Substitutions in a designed minibinder against a Clostridia ferredoxin, and their modelled effects

Target, a ferredoxin from Clostridia (possibly one domain of it): MTMNINEKKALYAFGCPNHQATIQRLRLLTALTPDPRTKKFFLNLIVKLSDDDMESRYTDFYYDVRIEMESTFFKGRKYEP
Starting design, an 84-residue minibinder: NSDIDIIIDMIKHAIDRIERRIKHLKKRPDDDETRKKIRKLKPLRKELIELLDKVKKNPDEEKLPYYVQQLIIRMMFLELPLVQ

Everything reported here, structures and outcomes alike, was computed by a model; nothing was measured in a laboratory.

The site on the target was mostly helical and largely hydrophobic. A13, F14, L28, L29 and L32 formed one greasy stretch, and F73 and F74 formed another. Between and around them lay Y12 and the charged residues R25, R66 and E70. The starting design met this surface with its helices 1 and 3. In helix 1, binder residues D3, I6, I7 and M10 lay along target L28, R25 and L29. Further on, H13 hydrogen-bonded to R25, R20 formed a salt bridge with E70, and R21, H24 and L25 reached F73 and F74. In helix 3, P65 and V68 covered L32, I72 covered L29, and L71 and M75 sat against F14. Binder R17 touched Y12 but also lay close to R66, a residue of the same charge. This design was the first template.

1. The first variant carried I72S/Q84N, one substitution in helix 3 and one in the C-terminal loop. It came out far behind the template in the prediction, and the template was kept. I72 had rested against target L29, whereas S72 made only a faint contact with F14. The backbone of N84 gained a hydrogen bond to T38, which Q84 had lacked. Nearby, V68 lost L29 and Q69 lost P34. Serine is small and polar, so it probably covered this greasy surface poorly, although the pair was not separated.

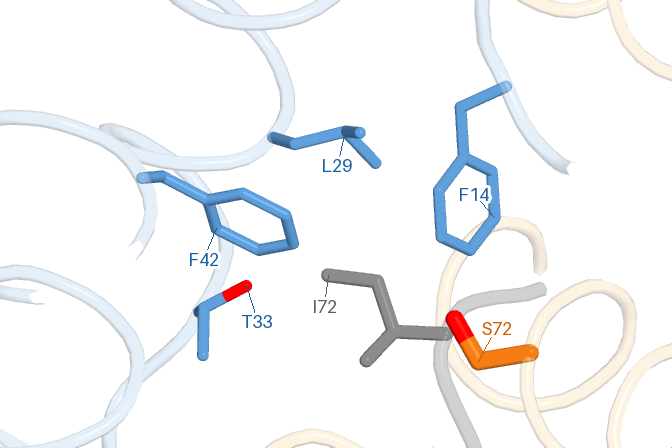
Close-up of I72S, with the old side chain in gray, the new one in orange and target residues F14, L29, T33 and F42 in blue. Throughout, dashed lines are the polar contacts of just the one model drawn; the discussion ignores those that don't recur across predictions.

2. The next variant, M10L/I72T, joined a substitution in the middle of helix 1 to another at position 72. It was predicted to weaken binding, and the template stayed as it was. L10 kept the contacts of M10 with target R25 and L29 and added F14. T72 gave up L29 and sat against F42 instead, while L64 gained L32. The count of neighbors therefore does not account for the result. Threonine's polarity at a greasy position may have contributed, but the variant could not show which substitution mattered.

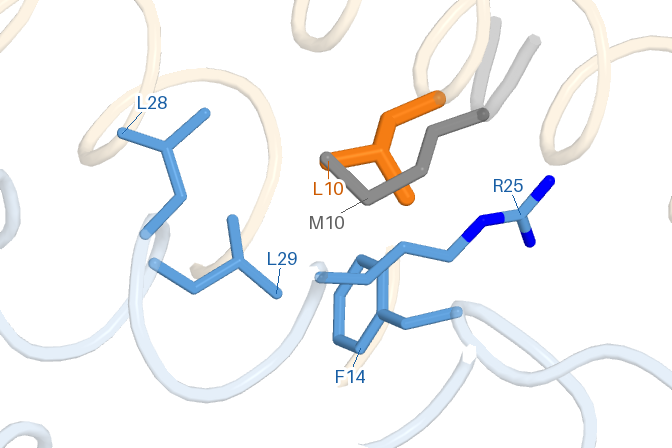
Close-up of M10L, with target residues F14, R25, L28 and L29.

3. V68W/P81Y placed two large aromatic side chains in helix 3. The combination was computed to be strongly unfavorable and was not carried forward. In the template, V68 fitted against target L29 and L32, and P81 made slight contact with K9. The model did not settle on a reliable placement for the variant, so no new contacts could be read for W68 or Y81. Tryptophan is much larger than valine and may have been too bulky between the binder and those leucines, but this remains a guess.

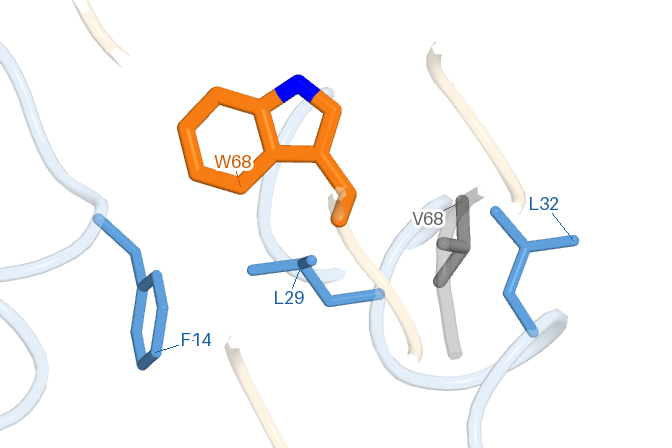
Close-up of V68W, with target residues F14, L29 and L32.

4. K37R/L80F changed one residue in helix 2 and one near the end of helix 3, each to a side chain of similar character. The prediction put it about level with the template, which was retained. K37 had only brushed target F73, while R37 rested against G76. L80 had made slight contact with K9, and F80 sat against A10. Both new side chains were thus better engaged than the old ones, yet no clear gain was predicted, and the contacts do not say why.

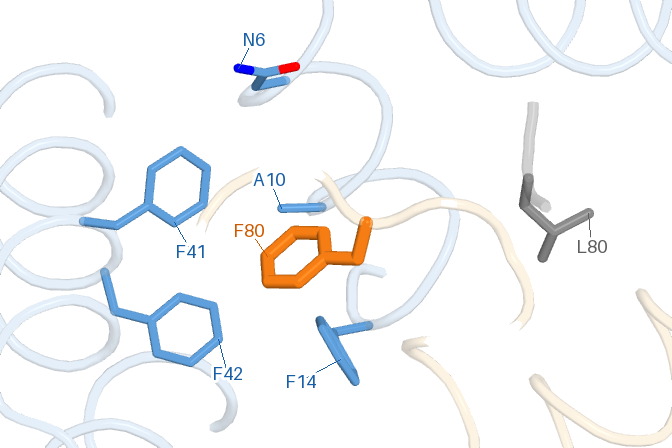
Close-up of L80F, with the old binder laid onto the new pose and target residues N6, A10, F14, F41 and F42.

5. With K37N/I72L, position 37 lost its charge and position 72 received another hydrophobic residue. This variant was predicted to be essentially harmless, about equal to the template, and it was not adopted. N37 had no steady partner on the target, but K37 had offered little there either. L72 exchanged the contact with L29 for contacts with F14, T33 and F42. Leucine is about as large and greasy as isoleucine, which fits the small effect.

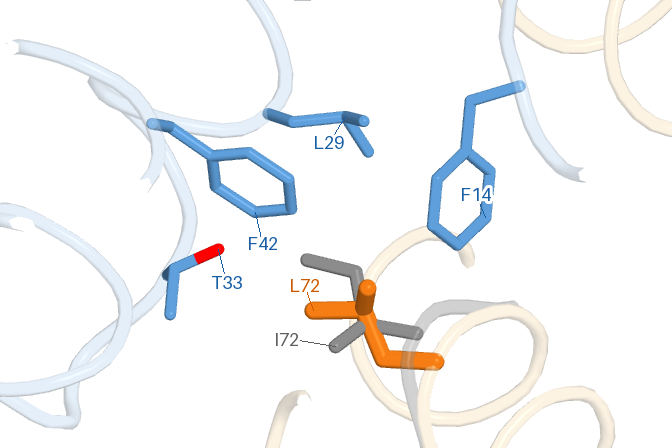
Close-up of I72L, with target residues F14, L29, T33 and F42.

6. D3P/H24R altered both ends of helix 1. It came out ahead in the prediction and became the new template. P3 still touched target L28, and R24 still lay against F74, so neither substitution changed its own listed partners. The differences appeared around them. The side chain of R17 hydrogen-bonded to the backbone of Y12 and was no longer listed as crowding R66. The salt bridge with E70 passed from R20 to R21, and L25 gained F74. Relief of the like-charge approach between R17 and R66 may have helped, but the gain cannot be assigned to either substitution.

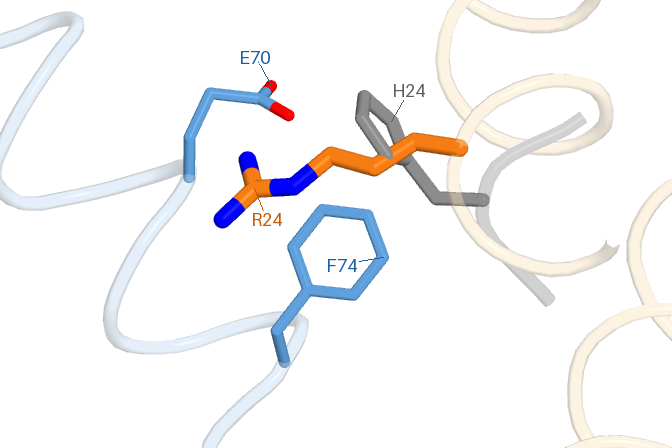
Close-up of H24R, with target residues E70 and F74.

7. R21Q/L71F removed a positive charge from helix 1 and put an aromatic ring in helix 3. It too was predicted to strengthen binding, and it replaced the template. R21 had formed a salt bridge with E70 and covered F73 and F74; Q21 hydrogen-bonded to Y12 and kept only F74. L71 had made slight contact with F14, and F71 sat firmly against it. Elsewhere, I7 gained L32, Q69 gained a hydrogen bond to T33, and M76 gained N6. In exchange, I6 lost Q24, P65 lost L32 and V68 lost L29. The larger aromatic side chain at 71 probably suited F14, though the variant did not isolate its share.

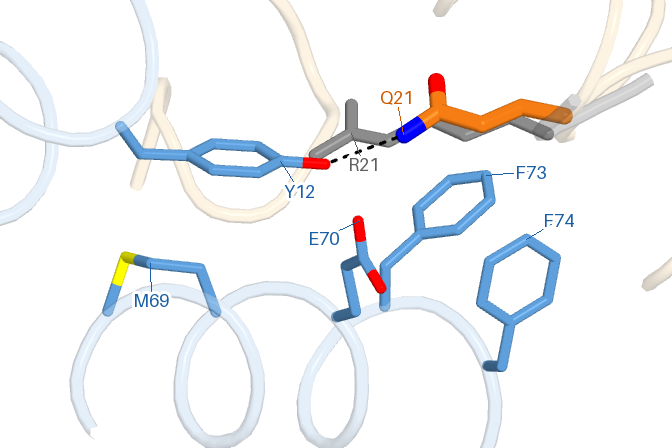
Close-up of R21Q, with target residues Y12, M69, E70, F73 and F74.

8. I72M/E79L brought a flexible hydrophobic side chain to position 72 and replaced an acidic residue farther along helix 3. The pair was computed to be favorable and was carried forward as the template. M72 kept F14, L29 and F42 and gave up T38. E79 had no steady partner, and L79 made light contact with Y12 and F73. The binder also shifted on the target. I6 gained R25, and H13 rested against C16 while its side chain hydrogen-bonded to the backbone of G15. P3 lost L28, and I7 lost both L28 and L32. Replacing a charge with a greasy side chain beside Y12 and F73 may have been useful, but the shift blurs any simple account.

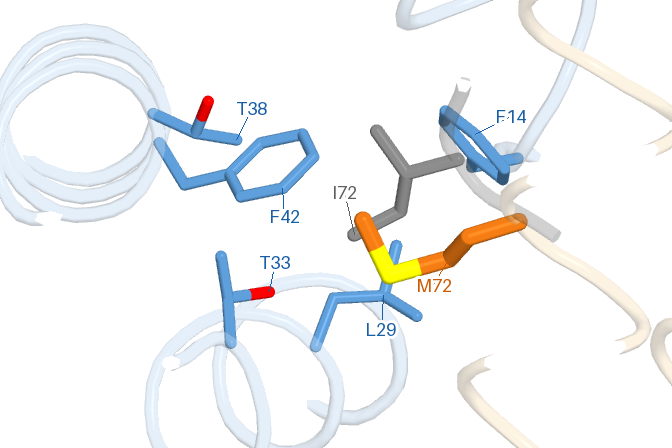
Close-up of I72M, with target residues F14, L29, T33, T38 and F42.

9. E61P/L82V changed two positions in helix 3, one near its start and one near its end. The variant fell far behind in the prediction, and the template was kept. Neither E61 nor P61 had a steady partner on the target. L82 had lightly touched T72 and F73, whereas V82 lightly touched N6. The pose shifted again: M10 lost F14, R24 lost F74, and Q21 moved from F73 to F74, while R28 gained K75. The loss of greasy contact at F14 may be part of the explanation, but its cause was not isolated.

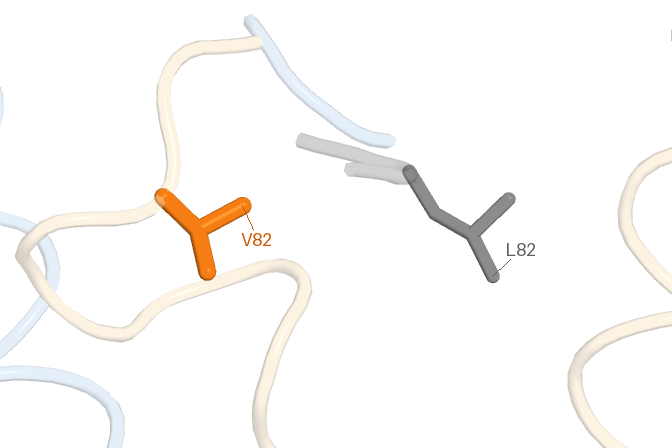
Close-up of L82V, with the old binder laid onto the new pose and no target residue close enough to be drawn.

10. R28M/L82V paired the same valine with a substitution in the loop after helix 1. It was predicted to be markedly harmful and was set aside. In the template, R28 lay against target F74, and its side chain hydrogen-bonded to the F74 backbone, despite the nearby like charge of R77. M28 kept only the contact with F74. V82 now rested against F73. H13 exchanged R66 for R25 as its hydrogen-bonding partner, R17 moved from R66 to Y12, Q21 gained a hydrogen bond to Y12, and M10 lost F14. Methionine has no charge and could not replace arginine's hydrogen bond, which may have cost more than the relief from R77 returned.

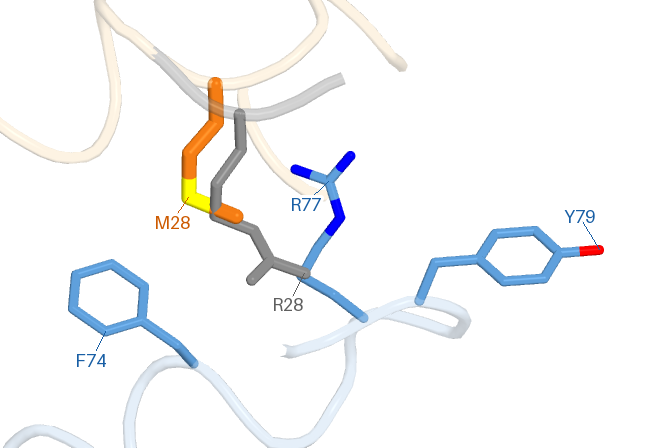
Close-up of R28M, with target residues F74, R77 and Y79.

11. R28M/P43Q tested the same loop substitution beside a different partner, this one in helix 2. It came out behind, though by less than the previous variant, and the template did not change. M28 again kept F74 and lost the hydrogen bond to its backbone. Neither P43 nor Q43 had a steady partner on the target. R17 gained contact with Y12 and a hydrogen bond to Y62, and L79 gained Y12, but H13 lost its hydrogen bond to R66. The repeated loss of arginine's polar contact is consistent with a useful role for R28, without proving one.

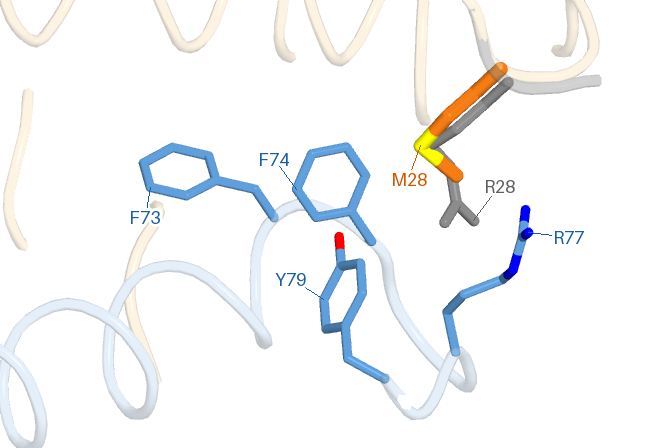
Close-up of R28M, with target residues F73, F74, R77 and Y79.

12. I7P/F71D put a proline in helix 1 and an acidic residue in helix 3. The variant was computed to be highly unfavorable and was dropped. I7 had made only slight contact with target L28, while F71 had rested against F14. No trustworthy placement emerged for the variant, so its contacts could not be compared. A charged aspartate is a poor substitute for an aromatic ring facing F14, which may explain part of the loss; the share due to P7 is unknown.

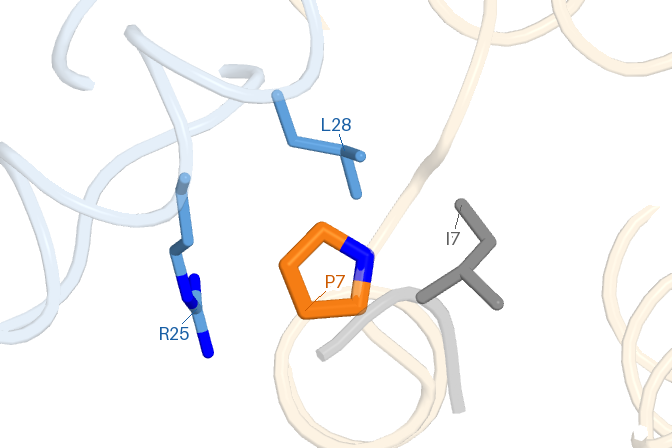
Close-up of I7P, with the variant laid onto the earlier design's pose and target residues R25 and L28.

13. E33K/M76L reversed a charge in helix 2 and exchanged one hydrophobic residue for another in helix 3. It was predicted to weaken binding, and the template was retained. E33 had lightly touched K75, but K33 had no steady partner. M76 had covered F14, and L76 did not. The pose shifted, with K37 gaining F74 and L79 gaining K9 and A13. H13 lost R66, Q21 lost F73 and R24 lost F74. Lysine at 33 carries the same charge as K75, so that substitution may have been unhelpful, but the loss at F14 is an equally plausible cause.

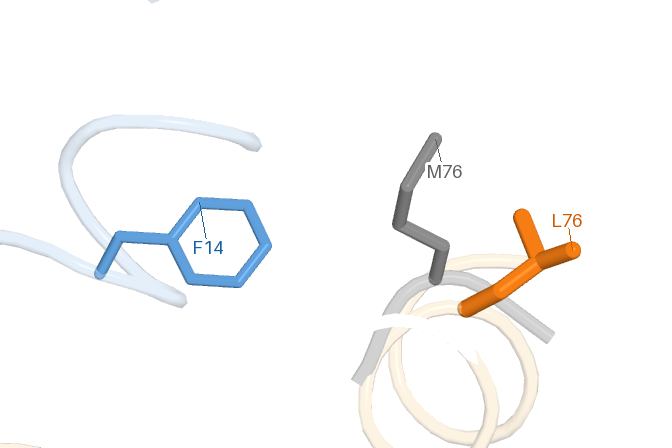
Close-up of M76L, with target residue F14.

14. H13Y/R28Q substituted two residues that had each made polar contacts. The variant came out behind in the prediction and was not carried forward. Y13 was well engaged: it touched C16, P17 and Y62 and hydrogen-bonded to Y62 and R66, though it lost the backbone of G15. Q28, by contrast, had no steady partner. Q21 moved from F73 to F74, L41 gained F74 and L79 gained A13, while R24 lost F74 and K37 lost its hydrogen bond to the F73 backbone. Glutamine is shorter than arginine and uncharged, which may explain why position 28 let go of F74.

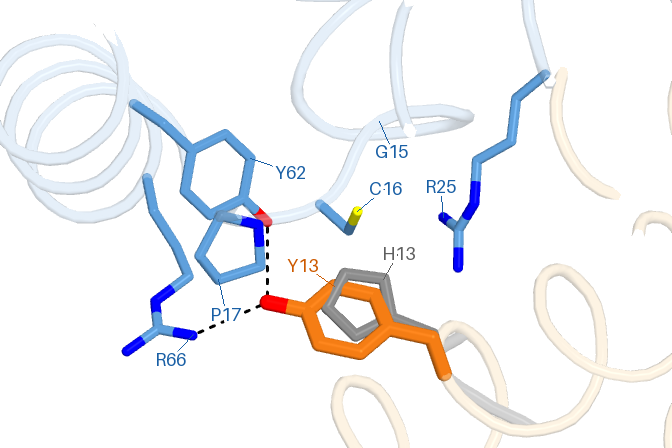
Close-up of H13Y, with target residues G15, C16, P17, R25, Y62 and R66.

15. L25F/L80R enlarged a hydrophobic residue in helix 1 and introduced a positive charge in helix 3. This was predicted to be harmful, and the template stood. F25 kept the contact of L25 with F74. L80 had rested against K9 and A13, but R80 held neither. L79 partly filled in, touching both residues and making a backbone hydrogen bond to K9. Q21 lost F73, L64 lost L32, and V83 lost its backbone hydrogen bond to T72. Arginine shares the charge of K9, so repulsion there may have contributed.

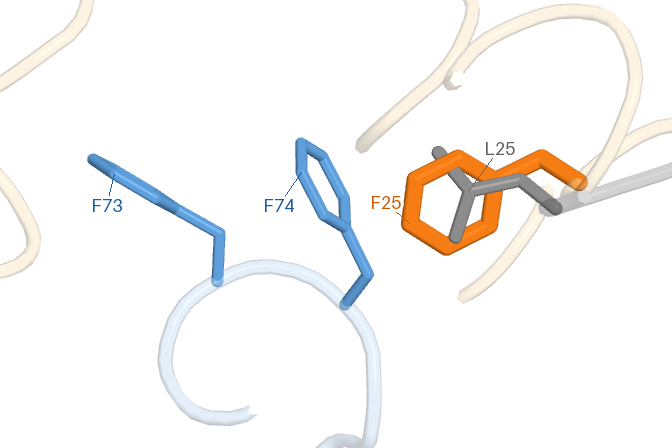
Close-up of L25F, with target residues F73 and F74.

16. I6M/P29Y changed a contact residue in helix 1 and a loop residue that had no steady partner. It was computed to be far worse than the template, which was kept. M6 held R25 and L28 and added Q24, and Y29 newly covered F74. Against these gains, M10 lost F14, H13 lost its hydrogen bond to R66, and R20 came close to the like charge of R66. That approach may have counted against the variant, but the contacts do not account for so large a drop.

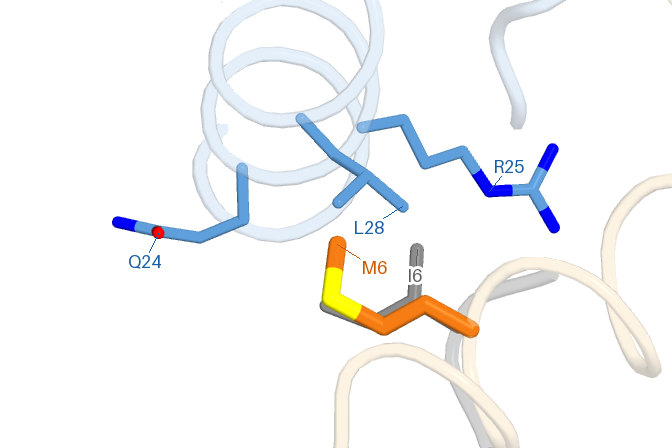
Close-up of I6M, with target residues Q24, R25 and L28.

The best design overall was the variant from paragraph 8, which combined D3P/H24R, R21Q/L71F and I72M/E79L: NSPIDIIIDMIKHAIDRIERQIKRLKKRPDDDETRKKIRKLKPLRKELIELLDKVKKNPDEEKLPYYVQQFMIRMMFLLLPLVQ

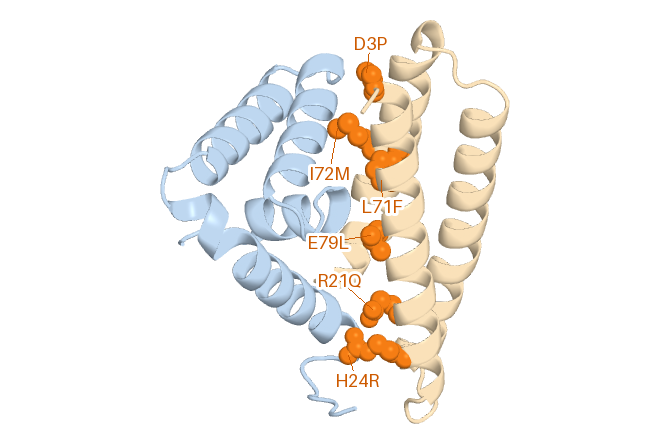
The whole final complex, with the target in pale blue, the binder in pale orange and the side chains that differ from the start as orange spheres.

It was predicted to bind far better than the starting design, with a confidently modelled interface.

For this target, the predictions favor a binder with a continuous hydrophobic face and a few well-placed polar side chains. Around F14, L29 and F42, position 72 appears to need a sizeable greasy residue. Methionine was part of a gain and leucine of a neutral result, while serine and threonine both appeared in losses. Phenylalanine at 71 was part of a gain against F14, and aspartate there part of a large loss. M10, M75 and M76 also served F14 in the final model. V68 lay against L32, where tryptophan appeared in a failed variant. L80 covered K9 and A13; phenylalanine there was neutral in the starting design, but arginine belonged to a losing pair in the later template.

At the other end, L25, R24 and R28 met F74. R28 looks worth keeping, since all three variants that replaced it, twice with methionine and once with glutamine, fell behind. R24 and R17 formed salt bridges with E70 in the final model, and Q21 and H13 supplied hydrogen bonds to E70 and R66. The main things to avoid are small polar or acidic residues facing the greasy patches and added positive charge near K9. Because every variant carried two substitutions, these are leanings of the model rather than settled rules for single residues.